# Mutating a nanobody against a DUF2750 domain-containing protein

The target was a DUF2750 domain-containing protein from Planctobacterium marinum.

Target sequence: MDKNIQDLLNQPAEQRYNYLINQVKQHQQIWILADDVGAVMFNSEQEDCIGIWPDEAMAQLWCTDDWDHCKPMPITIDKWLKDWIPGLEEDEVSILVMPDSNDEGVVVEPWELAERLK

Starting nanobody, numbered sequentially along the chain: QVQLQESGGGLVQAGGSLRLSCTVSGRIDSDSALGWFRQAAGKGREFVAAMAVDTGSTYHTDSVKGRFTISKDSAKNTMYLQMNSLKPEDTAVYYCAHVSDKDRGYRFGSGINWGQGTQVTVSS

A model of the two together, with the target as the first chain:
Amino acid sequence: MDKNIQDLLNQPAEQRYNYLINQVKQHQQIWILADDVGAVMFNSEQEDCIGIWPDEAMAQLWCTDDWDHCKPMPITIDKWLKDWIPGLEEDEVSILVMPDSNDEGVVVEPWELAERLK
Amino acid sequence: QVQLQESGGGLVQAGGSLRLSCTVSGRIDSDSALGWFRQAAGKGREFVAAMAVDTGSTYHTDSVKGRFTISKDSAKNTMYLQMNSLKPEDTAVYYCAHVSDKDRGYRFGSGINWGQGTQVTVSS
């Protein structure tokens, strides 16, 4: 694991959220996990979520144990805002941002994330 | 616009077999998928099996794995669900489905188009 990735994952959840926003704006893409059935859904405290990561390497760290069948998948920011955000809102699915080793991270609504990315 | 028509449902005894068919018409983009879902009385709709249009890769939910097989005949624009070793809990209305973006997938209702459904009833 990259030393910079390790240091980043040790940061508080809000700092990781800010980092993700900056990286997504710079690289114009967001990373999720997918399997043969599509985007993988997590249940976090009785809430259905999808996870997002700023790059492939961080998303790949999650592809272990119960998630070893998954792979990182990039989504352009344009497709994210035009297609994914409306769909996630319609399906009442929240977004889990860069979860740490304890599966904890900021959980935001799709419209909230979309506002931060504009 | 994609149109889907299911057929092949019916009444069968436990342990029996059925093959469902889905005739597909309209434009099918390469980033989409075709699949089967089912809905038992009083329950939500659940995913059964799917096939990616671009690769032909298939996936079956665990409860039907080894018993059900999704396949297609590209010459006839027809998708099939072969159902073997049927159990009473397989009783449901079976829907053929088109998923407009296979990457977003089958866990979300948005972007999925449904056929009219065909009833499968498995008697004990």

All structures and binding outcomes here were computed by a prediction model, not measured.

## Round 1: D103Y

D103Y, in CDR3, seemed to hurt predicted binding relative to the template (the best design so far, here the starting nanobody). D103 had made a backbone-to-backbone hydrogen bond with target A39 and rested against target M73. With tyrosine, the model could not place the binder reliably. Tyrosine can make the same backbone bond, so its large ring may have been the difficulty. The template kept D103.

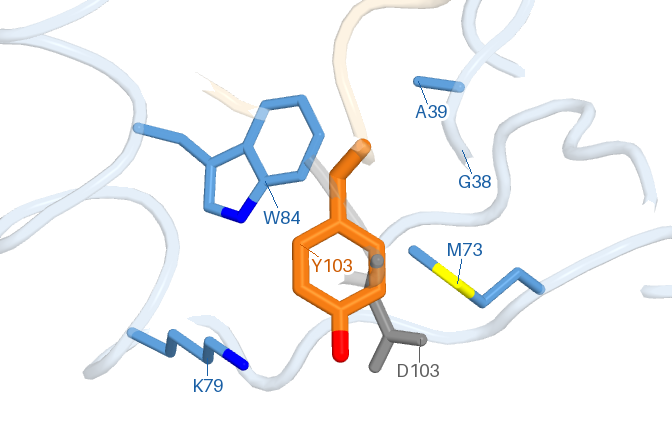
D103Y near target A39, M73, K79 and W84, with the old side chain in gray, the new one in orange and target residues in blue. Dashes in these pictures mark polar contacts in a single prediction; the text follows the consensus of the predictions, so the two can differ.

## Round 2: Y59I and R107Y

Once Y59I and R107Y were made, the binder was predicted to grip the target more loosely than the template did. Y59, in CDR2, had leaned on target D36 and V37. R107, in CDR3, had formed a salt bridge with target D35, packed against V37 and M41, and hydrogen-bonded to the backbone of G38 and A39.

No dependable binding mode emerged. Losing the arginine's charge was a plausible cause, but the mutations could not be judged separately. Both were dropped.

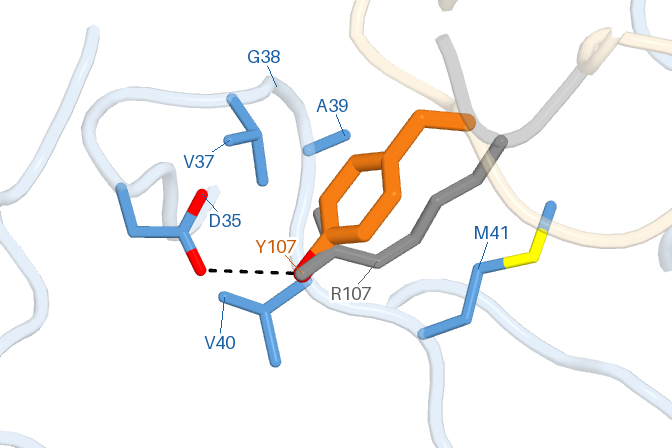
R107Y beside target D35, V37, G38, A39 and M41.

## Round 3: D101N and D103G

Given D101N and D103G in CDR3, predicted binding fell, and the binder's position became uncertain. Asparagine lacks the charge behind D101's salt bridge to target K79. Glycine leaves no side chain to meet target M73 and makes a loop more flexible. Either could have contributed, and neither was kept.

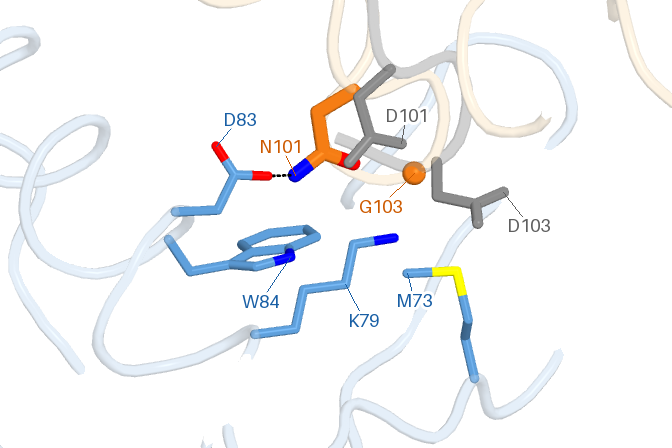
D103G and D101N with target M73, K79, D83 and W84.

## Round 4: G109S

G109S seemed to help binding in the model. This CDR3 glycine had hydrogen-bonded to target D91 through its backbone, and serine also bonded to D91. A small hydroxyl suits a neighboring carboxylate, and replacing glycine may have steadied the loop as well. S109 entered the template.

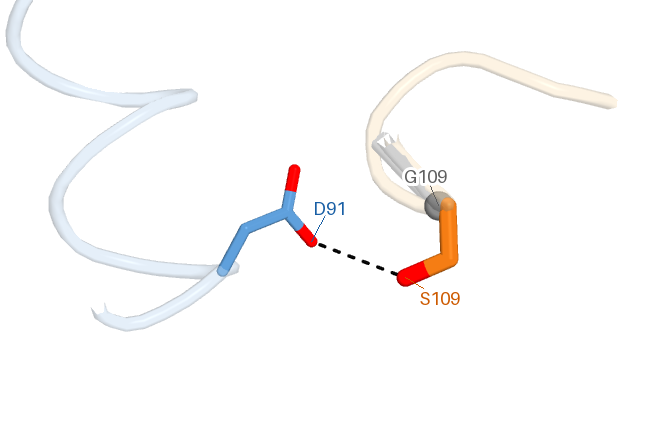
G109S next to target D91.

## Round 5: R104F

With R104F in CDR3, the binder was expected to hold the target far more loosely than the template did. R104 had shared a backbone hydrogen bond with target A39, donated a hydrogen bond to the backbone of target D83, and lain against W84. The variant had no trustworthy pose. A phenyl ring cannot replace arginine's side-chain hydrogen bonding, which may have mattered in this template. R104 stayed.

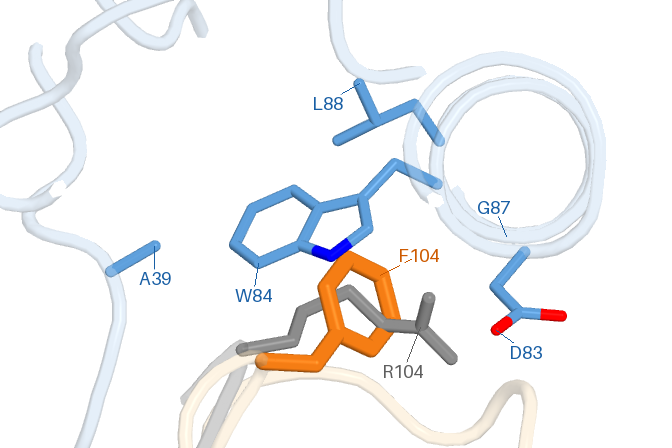
R104F among target A39, D83, W84, G87 and L88.

## Round 6: Y106F and S109K

Predicted binding rose with Y106F and S109K, both in CDR3. F106 preserved the tyrosine's backbone hydrogen bond with target V37, although the packing against that valine was lost. K109 bonded to target D91 through its backbone, in place of the serine's hydrogen bond. Elsewhere, a salt bridge that binder D103 made with target K79 in the template disappeared.

These contacts did not explain the gain. A lysine might complement this acidic target, but no salt bridge from K109 appeared, and neither mutation could be credited alone. Both were carried forward.

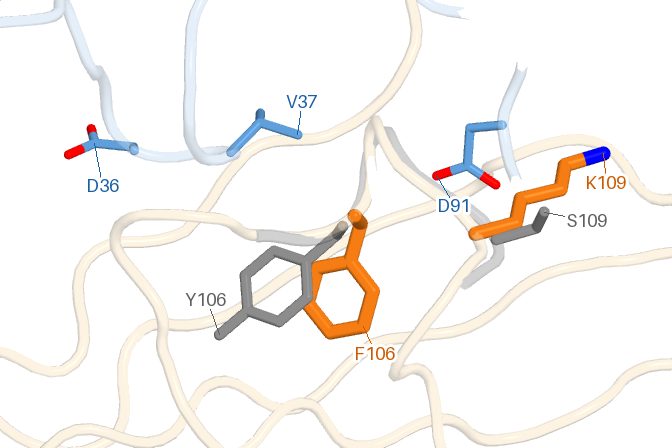
Y106F and S109K with target D36, V37 and D91.

## Round 7: R107Q

R107Q appeared to hurt predicted binding badly, and the model no longer settled on a placement. Glutamine can donate hydrogen bonds, but it is shorter than arginine and neutral, so it cannot form the salt bridge to target D35. Together with round 2, this suggested that the target loop from D35 to M41 favored arginine's combination of reach, charge and hydrogen-bond donors. R107 was retained.

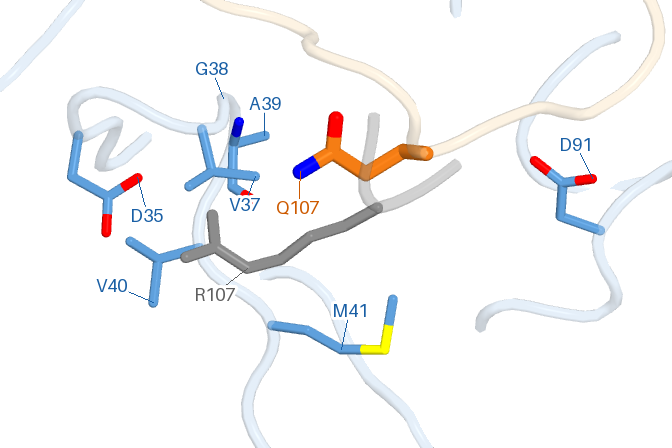
R107Q, with the variant laid onto the earlier design's pose, near target D35, V37, G38, A39 and M41.

## Round 8: F108D

Once F108D was made, the modelled grip was far looser than the template's. F108, in CDR3, had nestled against target A39, M41, I50, L88 and V93, a hydrophobic patch assembled from loops, a strand and a helix. The aspartate variant could not be placed with confidence. Burying a small charged group there would probably cost hydration while giving up the ring's packing. The mutation was discarded.

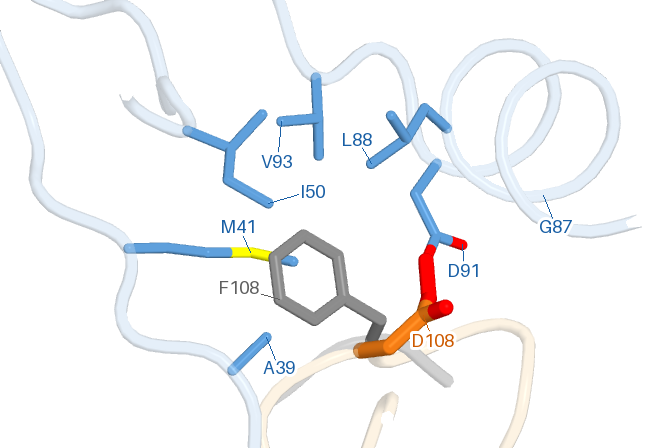
F108D surrounded by target A39, M41, I50, L88 and V93.

## Round 9: Y59F

Given Y59F, predicted binding stayed about level. Y59 had contacted target V37 in this template, and F59 touched both D36 and V37. The ring apparently sufficed for this CDR2 contact, with little contribution from the hydroxyl. With no clear gain, the template kept tyrosine.

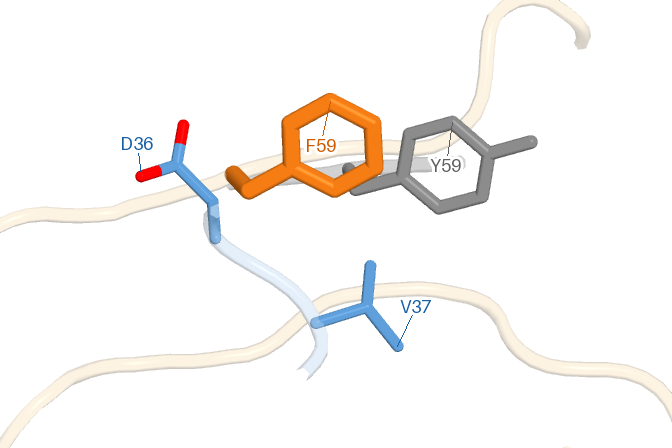
Y59F against target D36 and V37.

## Round 10: T58I and F106M

T58I with F106M seemed to hurt predicted binding. T58, in CDR2, had only grazed target D36, and isoleucine made no consistent contact with the target. M106 kept the backbone hydrogen bond to target V37, just as tyrosine and phenylalanine had.

Such small contact changes did not account for the decline. A flexible methionine might have supported CDR3 less well than a ring, but T58I could equally have been responsible. Neither was adopted.

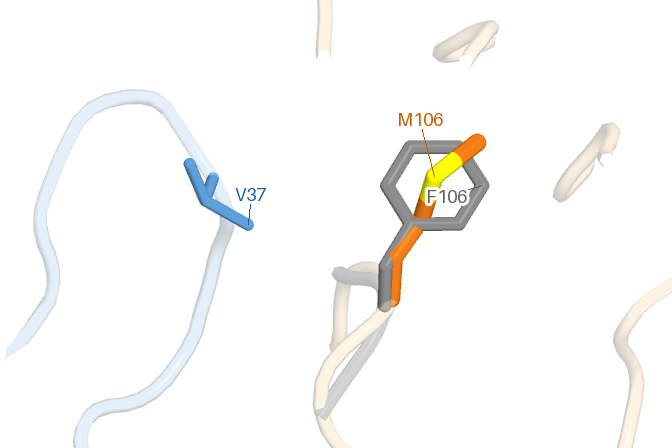
F106M alongside target V37.

## Round 11: F108H

With F108H, the binder was predicted to grip much more weakly than the template. Histidine still touched target M41 but lost the phenylalanine's contacts with A39, I50, L88 and V93. Imidazole is aromatic, yet smaller and more polar than phenyl. Taken with F108D, this pointed to a site that needed nonpolar bulk. F108 remained.

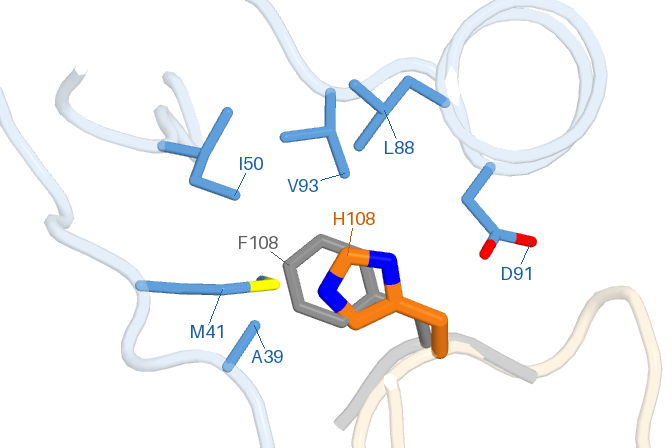
F108H with target A39, M41, I50, L88 and V93.

## Round 12: D103E

Computed binding held roughly steady with D103E. Glutamate reproduced the aspartate's backbone hydrogen bond to target A39 and its contact with M73. There seemed to be room for an extra methylene, but no benefit from it, so the template was unchanged.

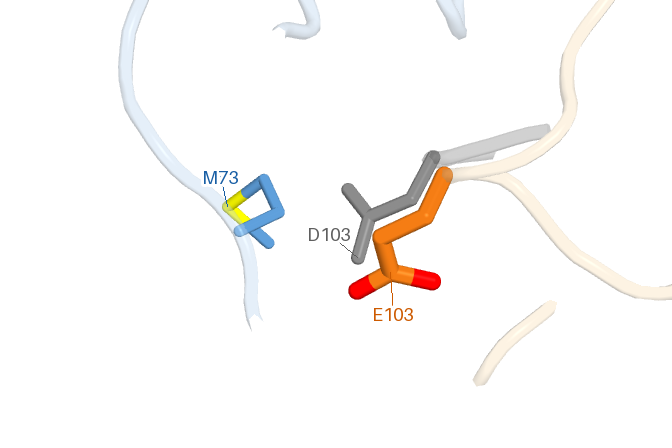
D103E beside target M73.

## Round 13: D101Y

D101Y seemed to damage predicted binding severely, leaving no reliable pose. It removed the carboxylate that paired with K79 on a target helix and put a bulky neutral ring in its place. The variant carrying D101N had also fared worse, which fitted a need for negative charge, though crowding by tyrosine could have added to the loss. D101 was kept.

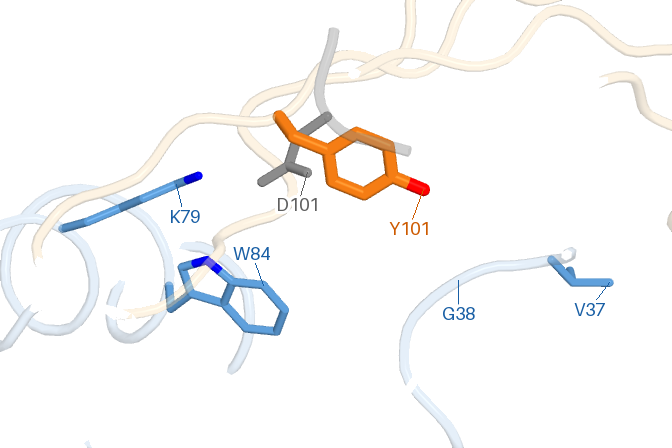
D101Y, with the variant laid onto the earlier design's pose, near target V37, G38, K79 and W84.

## Round 14: K102L and S110N

Once K102L and S110N were made in CDR3, the expected hold on the target was far weaker than the template's. K102 had only brushed target V37 and G38. S110 had been closely engaged with a target helix, hydrogen-bonding to the backbone of G87, packing against E90, and bonding to D91 through backbone and side chain.

The model found no convincing placement for the variant. Asparagine may have been too large for the serine's niche, but losing K102's charge could also have mattered. Both mutations were dropped.

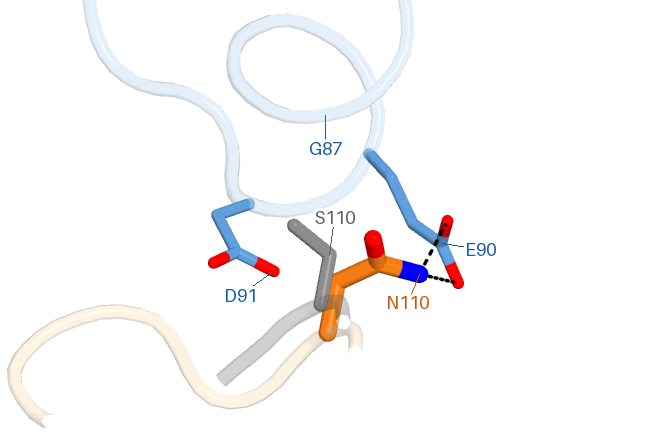
S110N near target G87, E90 and D91.

## Round 15: R104F

Given R104F, now on the template carrying F106 and K109, predicted binding rose sharply. Phenylalanine kept the backbone hydrogen bond with target A39 and the contacts with W84 and G87. It gave up arginine's bond to the backbone of D83 and gained packing against L88. A nonpolar ring plausibly suited this tryptophan- and leucine-lined helix surface.

The same mutation had been strongly unfavorable in round 5, when the binder carried Y106 and S109. Perhaps K109 made up for the positive charge lost at 104, or the loop sat differently, but the contacts did not settle this. F104 joined the template.

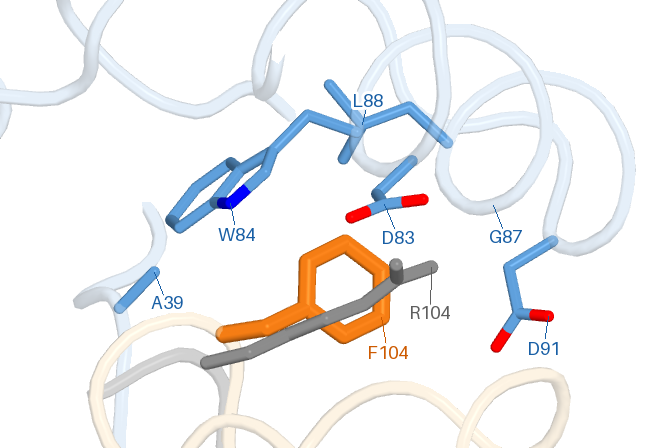
R104F with target A39, D83, W84, G87, L88 and D91.

## Round 16: D103I

D103I seemed not to matter for predicted binding. Isoleucine kept the backbone hydrogen bond to target A39 and, like aspartate, packed against M73 and W84. Negative charge was therefore apparently dispensable here in this template. Acidic and aliphatic side chains of moderate size had now both been tolerated, unlike tyrosine in the starting design. D103 stayed.

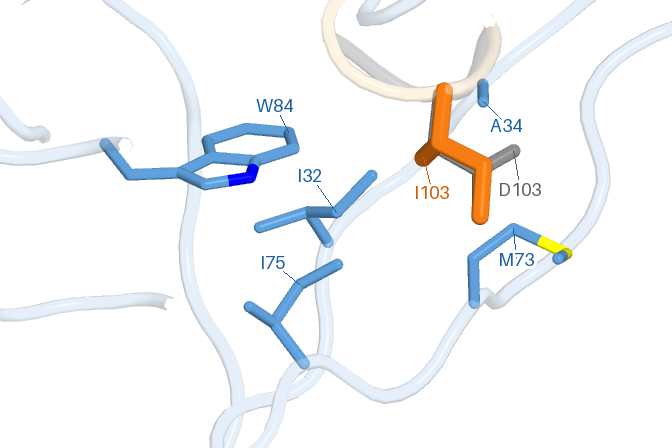
D103I among target I32, A34, M73, I75 and W84.

## What this target wants from a binder

The best design came from round 15 and differed from the start by R104F, Y106F and G109K, the last by way of serine. It was predicted to bind far better than the starting nanobody, with a confidently modelled interface.

Final sequence: QVQLQESGGGLVQAGGSLRLSCTVSGRIDSDSALGWFRQAAGKGREFVAAMAVDTGSTYHTDSVKGRFTISKDSAKNTMYLQMNSLKPEDTAVYYCAHVSDKDFGFRFKSGINWGQGTQVTVSS

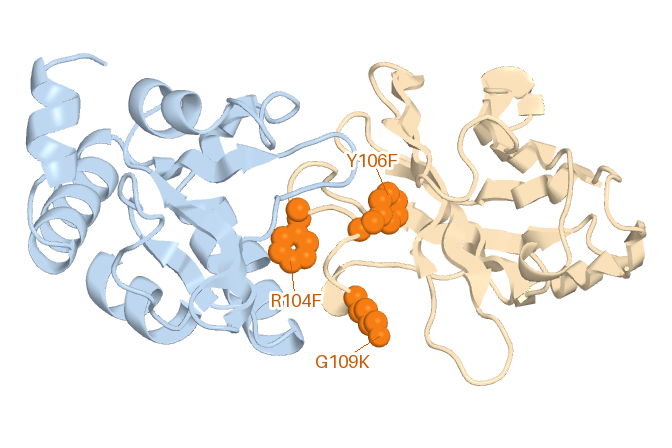
The whole final complex, with the target in pale blue, the binder in pale orange and side chains that differ from the start as orange spheres.

The predictions favored an interface carried by CDR3, whose backbone at 103, 104 and 106 hydrogen-bonded to target A39 and V37. Around those bonds, they favored an aspartate at 101 for target K79 and W84, an arginine at 107 for target D35 and the adjoining loop, and a phenylalanine at 108 for the hydrophobic patch around target M41, I50, L88 and V93. A phenylalanine at 104 against target W84 and L88 was strongly favored, but only in the template with F106 and K109. Binder K109 and S110 bonded to target D91, and a small hydroxyl looked the safer choice at 110, though that position was never changed alone.

There was more freedom at 103, where aspartate, glutamate or isoleucine served. At 59, either tyrosine or phenylalanine could cover target V37, which framework F47 also contacted.

The predictions argued against removing the charge at 101 or 107, putting a polar residue at 108, or placing tyrosine at 103. They also warned against assuming that a mutation would behave the same way once its neighbors in the loop had changed.